# Shaping a minibinder against a nucleoside 2-deoxyribosyltransferase

The starting design is a 91-residue minibinder that lays a β-sheet against nucleoside 2-deoxyribosyltransferase from Variovorax guangxiensis.

Target sequence: MPTRPRVYLAGPDVFRPDAEQHFAMLAAVCERHGLEALSPFDGEVDATSAQAIYDANMAKLRAADGVVANLAPFRGEEPDSGTVFEVGVAAARGVPVVGYGAQKLAPGLAGAVTLAESAEEAIRVMAGVLKQRP

Starting binder: HKKERTFEFRFEHENPDGSVDEFVLTATADKDTNTAEAELLNLTTGEYLPILLFVVIFDEDDGYDLYFFYMRTILPSGRTLRQKFTRYVPR

Structure prediction before any mutation:
Amino acid sequence: MPTRPRVYLAGPDVFRPDAEQHFAMLAAVCERHGLEALSPFDGEVDATSAQAIYDANMAKLRAADGVVANLAPFRGEEPDSGTVFEVGVAAARGVPVVGYGAQKLAPGLAGAVTLAESAEEAIRVMAGVLKQRP
Amino acid sequence: HKKERTFEFRFEHENPDGSVDEFVLTATADKDTNTAEAELLNLTTGEYLPILLFVVIFDEDDGYDLYFFYMRTILPSGRTLRQKFTRYVPR
Repeated sequence: MPTRPRVYLAGPDVFRPDAEQHFAMLAAVCERHGLEALSPFDGEVDATSAQAIYDANMAKLRAADGVVANLAPFRGEEPDSGTVFEVGVAAARGVPVVGYGAQKLAPGLAGAVTLAESAEEAIRVMAGVLKQRP
Repeated sequence: HKKERTFEFRFEHENPDGSVDEFVLTATADKDTNTAEAELLNLTTGEYLPILLFVVIFDEDDGYDLYFFYMRTILPSGRTLRQKFTRYVPR
């Protein structure tokens, strides 16, 4: 097992004009809290298809000990559907999920997620959860 | 500027054919101006690679300055490589 827990960073932040810099900032926050960040921008990218992008993201999600997810409303009042899908995968695997950016979630999603008030708070909460794991 | 610091980061990258290249990133960062510069050298081949994006993030942690670096380059194969590095420096 790695000595630092790994956290997958999910969210519609991939669609930001500054997405790469934004995820680098979140990764720095993870590092400060003793966590290794896994994001869409980690590693060597050779994806030329939607399937390859999906496979790479799923590999990171499968490697993660926890998920921190941006559940802010995206293109409407609901969270990004791709992010919700990834939360569902984590929940089915029994992996802890801490979300931020939302105050209220649909019942199915709310059952899978602990909410925090900010990205940094979500990361801090996740660090605390993962430190309790032997 | 008095807070400028230079860092070296070595890392390996396995090529598709199984061979391994060793890289060194040399970064100079200034916490007070929030700026950084870097160069990336492939030690195995002796070639410098372009750095397409270089981000430095400064933070503090109980008596230490935290320097977090993110680098994106393009390999000769045309594939994009991304690396993250961290250094804690006593204050």

The binder's fifth and sixth strands cover a helical stretch of the target from Glu20 to Arg32. Its seventh runs beside a target loop, forming backbone hydrogen bonds with Gly43 and Val45. Every structure here, and every gain, loss or tie, is computed rather than measured. Each candidate is built from the incumbent, the best design so far, and compared with it.

## Leu41Lys and Leu66Phe

Binder Leu41, on the third strand, makes no lasting target contact, while Leu66, on the sixth, grazes the target's Ala28 and Arg32. Would the Leu41Lys and Leu66Phe variant bind less well than the starting design?

Prediction: No, it would bind far better, and it becomes the incumbent. Lys41 stays clear of the target, while Phe66 rests against target Ala28, Glu31 and Arg32. The broad ring plausibly covers surface that leucine hardly reaches, though the paired mutations share the credit.

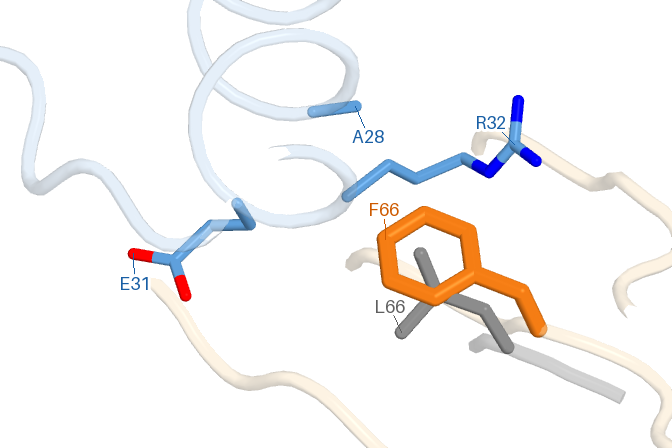
Leu66Phe beside target Ala28, Glu31 and Arg32, with the old side chain gray, the new one orange and target residues blue. In every panel, a dashed line is a polar contact in that particular model; the text counts only contacts that most of the models share.

## Leu53Asp

Binder Leu53, on the fifth strand, leans on the target's Glu20. True or false: Leu53Asp weakens binding.

Prediction: True, it becomes far weaker, and the candidate cannot be placed reliably on the target. Aspartate would bring negative charge up to Glu20, so repulsion is a likely cause.

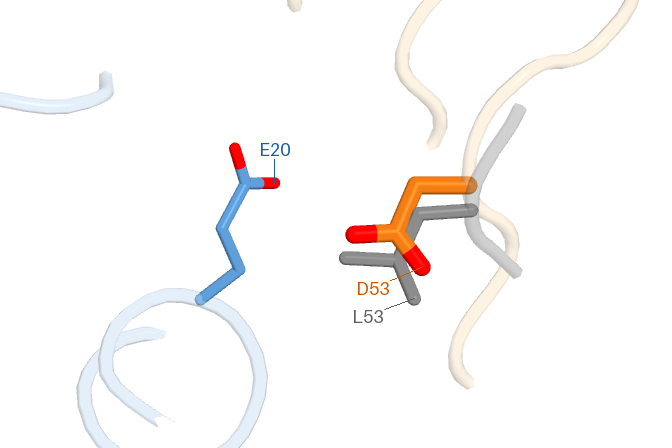
Leu53Asp with target Glu20.

## Tyr70Gln

Binder Tyr70, on the sixth strand, hydrogen-bonds to target Glu20 and lies against both it and Ala24. Say we engineer in Tyr70Gln. Gain, loss, or no real change?

Prediction: A large loss, with no trustworthy binding arrangement. Glutamine can hydrogen-bond, but probably cannot match tyrosine's reach and flat packing surface.

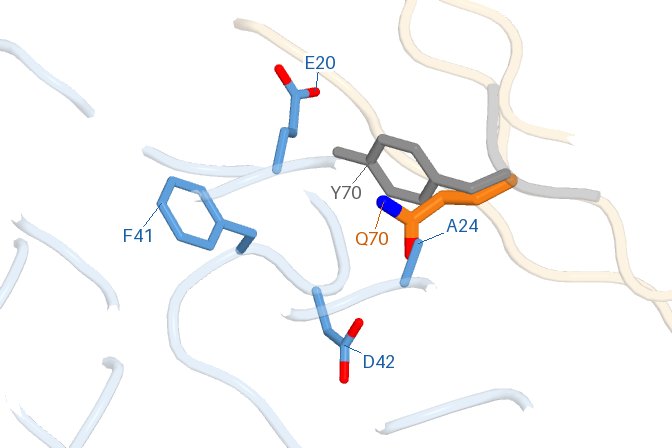
Tyr70Gln with target Glu20, Ala24, Phe41 and Asp42.

## Leu75Met

Binder Leu75, on the sixth strand, only brushes target Glu44. How does binding shift, if at all, with Leu75Met?

Prediction: It hardly shifts, and the incumbent stays. Methionine brushes Glu44 just as lightly, suggesting that either nonpolar side chain serves at this edge.

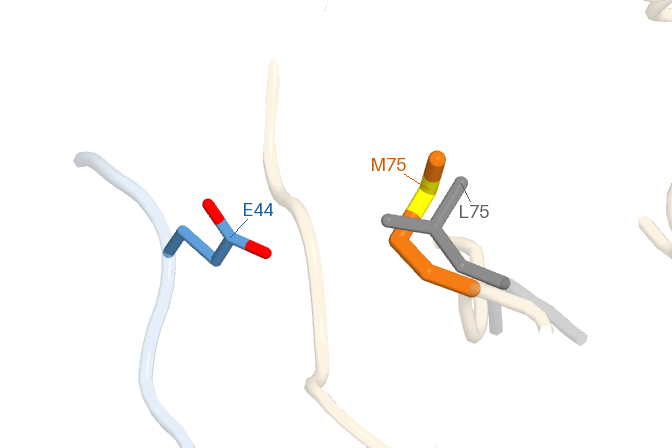
Leu75Met with target Glu44.

## Phe66His

Binder Phe66 covers target Ala28, Glu31 and Arg32. Would Phe66His disrupt binding?

Prediction: Yes, severely. His66 keeps no stable target contact, and binder Val55 loses touch with target Ala24. A smaller, more polar ring seems poorly suited to alanine and the hydrocarbon stems of the charged residues.

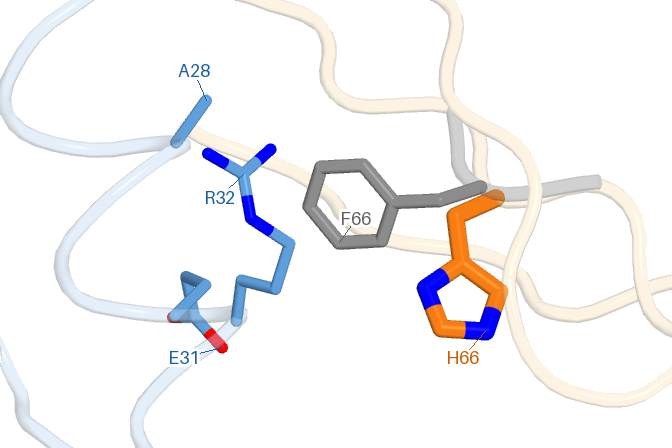
Phe66His with target Ala28, Glu31 and Arg32.

## Phe66Met

Phe66Met puts a flexible, nonpolar chain where the binder's ring meets target Ala28, Glu31 and Arg32. Would this candidate bind less well than the incumbent?

Prediction: Yes, less well, though the drop is milder than with histidine. Met66 reaches the same target residues, while binder Val55 again loses target Ala24. Nonpolar character apparently helps, with a broad, rigid ring fitting best. Phe66 stays.

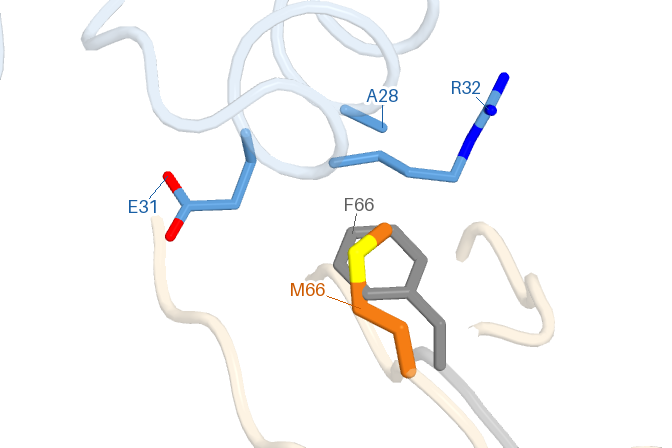
Phe66Met with target Ala28, Glu31 and Arg32.

## Tyr70His and Arg82Tyr

Binder Tyr70 engages target Glu20 and Ala24, while Arg82, on the seventh strand, rests on target Phe41. True or false: Tyr70His with Arg82Tyr weakens binding.

Prediction: True, and greatly; no dependable placement emerges. Histidine, like glutamine, may fall short of tyrosine's reach, but the two mutations' effects cannot be separated.

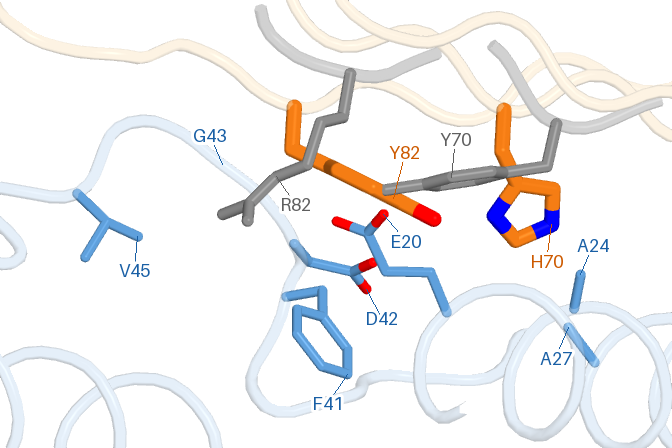
Tyr70His and Arg82Tyr with target residues including Glu20, Ala24, Phe41 and Gly43.

## Arg72Tyr

Binder Arg72, on the sixth strand, lies against target Glu20 and forms a salt bridge with it. Say we introduce Arg72Tyr. Gain, loss, or no real change?

Prediction: A large loss, leaving the binder's position uncertain. Tyrosine has no positive charge to offer Glu20, which suggests that this ion pair helps anchor the sheet.

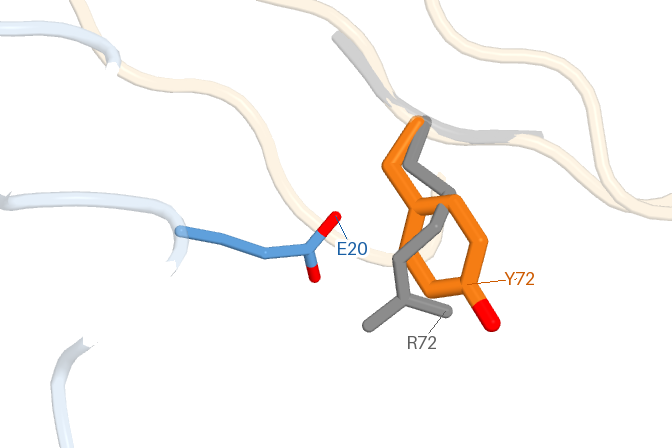
Arg72Tyr with target Glu20.

## His13Tyr and Asp59Asn

Binder His13, on the first strand, hydrogen-bonds to target Glu44, and Asp59, on the fifth, forms a salt bridge with target Arg32. Can you tell how binding shifts with His13Tyr and Asp59Asn together?

Prediction: It doesn't shift appreciably, so neither is kept. Tyr13 loses hold of Glu44, and Asn59 touches Arg32 without the charge pairing. Both original bonds appear dispensable, perhaps because water competes for them.

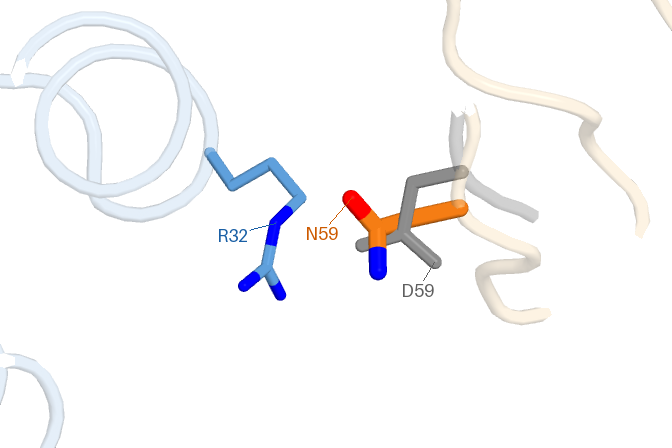
Asp59Asn with target Arg32.

## Arg79Met

Binder Arg79, on the seventh strand, touches target Glu44 and Asp46, forming a salt bridge with Glu44. Would Arg79Met disrupt binding?

Prediction: No, binding looks undisturbed, and the incumbent stands. Met79 retains contact with Glu44 alone. This salt bridge evidently matters less than the one to target Glu20.

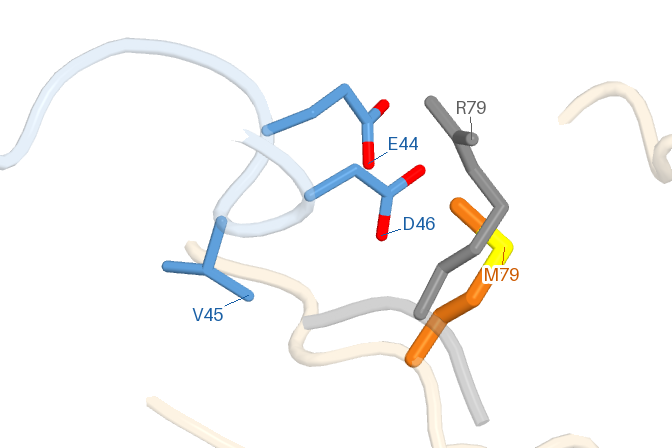
Arg79Met with target Glu44, Val45 and Asp46.

## Asp32Glu

Binder Asp32 sits in a loop with no persistent target contact. Would the Asp32Glu variant bind less well than the incumbent?

Prediction: No, about as well, and it is not adopted. The glutamate also stays off the target, so little change is unsurprising with the charge preserved.

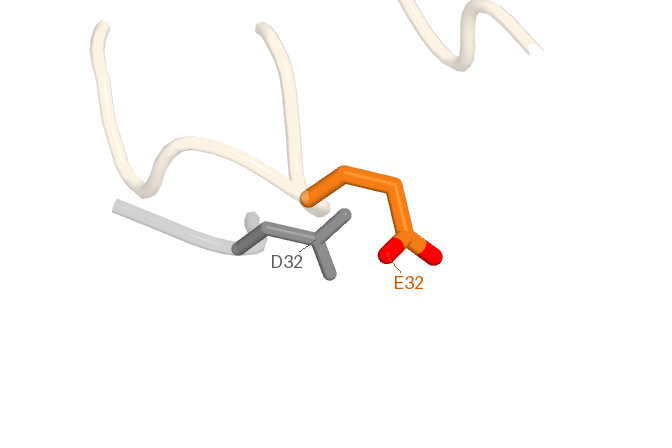
Asp32Glu, with no target residue close enough to draw.

## Lys84Trp

Binder Lys84, on the seventh strand, hydrogen-bonds to the backbone of target Ala37 and pairs with the charge of target Asp42. True or false: Lys84Trp weakens binding.

Prediction: True, it becomes much weaker. Trp84 touches target Ala27, Glu31, Ala37 and Asp42 and hydrogen-bonds to Glu31, but lysine's bonds are gone, and binder Phe66 slips off target Ala28. The added bulk probably unsettles neighboring packing while leaving Asp42 without this positive partner.

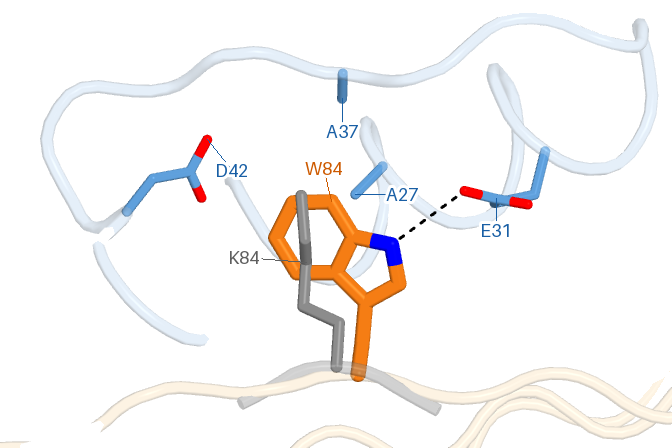
Lys84Trp with target Ala27, Glu31, Ala37 and Asp42.

## Phe68Val and Arg72Pro

On the binder's sixth strand, Phe68 spans target Ala24, Ala27, Ala28 and Glu31, and Arg72 pairs with target Glu20. Say we combine Phe68Val and Arg72Pro. Gain, loss, or no real change?

Prediction: A large loss, without a credible docked arrangement. Valine would cover less of the alanine patch, while proline removes the charge and may distort the strand. Either could be responsible.

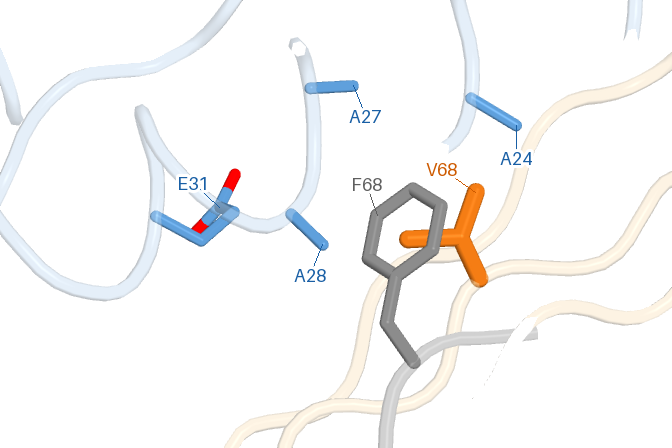
Phe68Val with target Ala24, Ala27, Ala28 and Glu31.

## Glu60Thr

Binder Glu60, on the fifth strand, makes glancing contact with target Arg32. How does binding shift, if at all, with Glu60Thr?

Prediction: It stays about level, and the incumbent remains. Thr60 has no lasting target contact. Binder Phe54 and Val56 now meet the target helix, while Leu53, Val55 and Ile57 give up contacts, suggesting that the strand resettles at little cost.

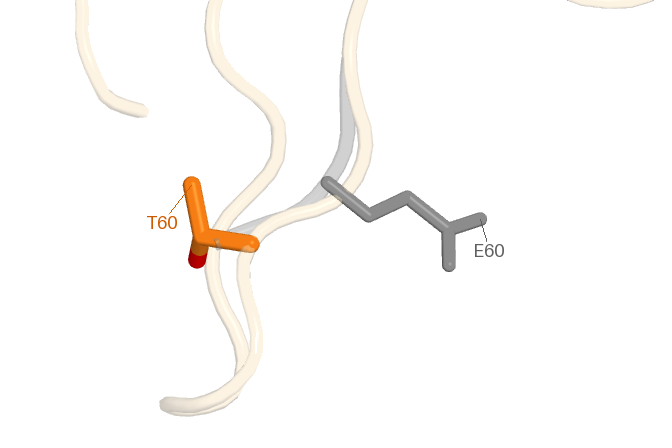
Glu60Thr, with the old binder laid onto the new pose and no target residue close enough to draw.

## His13Arg

Binder His13 touches and hydrogen-bonds to target Glu44. Would His13Arg disrupt binding?

Prediction: No, binding looks much the same, so histidine stays. Arg13 forms a salt bridge with Glu44 without a clear benefit. Together with the tyrosine candidate, this suggests a tolerant position.

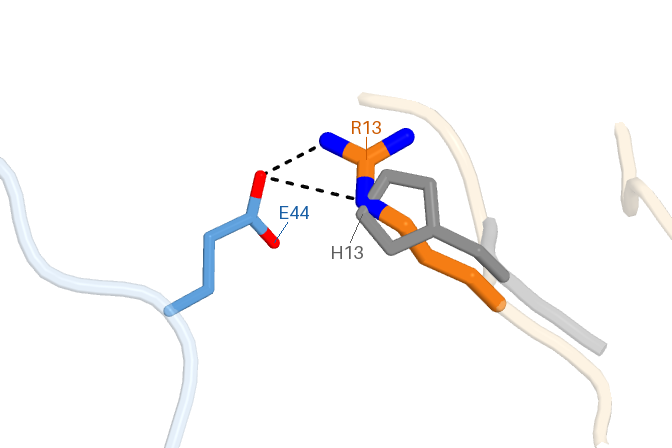
His13Arg with target Glu44.

## Gln83Glu

Binder Gln83, on the seventh strand, has no regular contact with the target. Would the Gln83Glu variant bind less well than the incumbent?

Prediction: No, it would bind better, and it becomes the incumbent. Glu83 makes no steady contact either, but binder Leu75 settles against target Glu44, Arg79 reaches target Val45, and Arg82 hydrogen-bonds to the backbone of target Pro40. The benefit may be indirect; the contacts do not reveal how the mutation causes it.

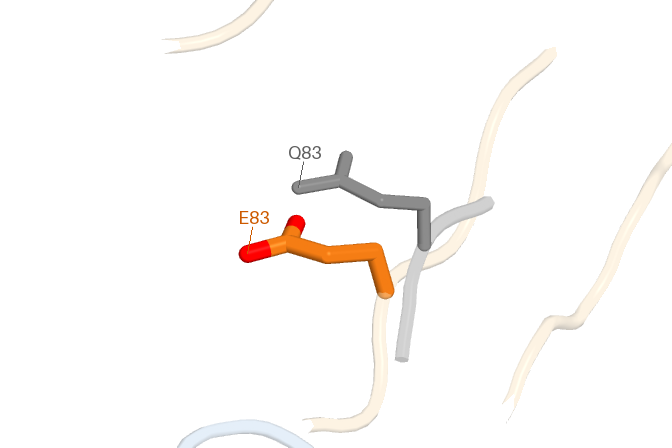
Gln83Glu, with no target residue close enough to draw.

## What this target wants from a binder

The best design carries Leu41Lys, Leu66Phe and Gln83Glu. It is predicted to bind far better than the start, with a confidently modelled interface.

Final binder: HKKERTFEFRFEHENPDGSVDEFVLTATADKDTNTAEAELKNLTTGEYLPILLFVVIFDEDDGYDFYFFYMRTILPSGRTLREKFTRYVPR

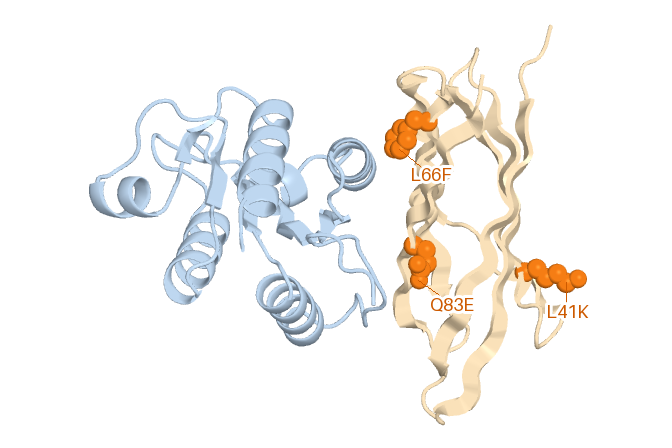
The final complex, with the target pale blue, the binder pale orange and side chains that differ from the start as orange spheres.

The predictions favor aromatic cover for the target's alanine-rich helix. Binder position 66 does best with phenylalanine, ahead of methionine and well ahead of histidine. Phe68 lies across the same patch, though its contribution is never isolated.

Around target Glu20, they favor nonpolar Leu53, the ring and hydroxyl of Tyr70, and the positive charge of Arg72. Along the target loop, they favor Lys84 facing Asp42, with binder Thr80 and Arg82 supplying backbone hydrogen bonds. Glutamate is preferred to glutamine at binder position 83, despite lacking direct contact.

Binder positions 13, 32, 59, 60, 75 and 79 tolerate the mutations tried. The changes to avoid, by these predictions, are an acid beside target Glu20, loss of its arginine partner, smaller replacements for the binder's interface rings, and tryptophan in place of binder Lys84.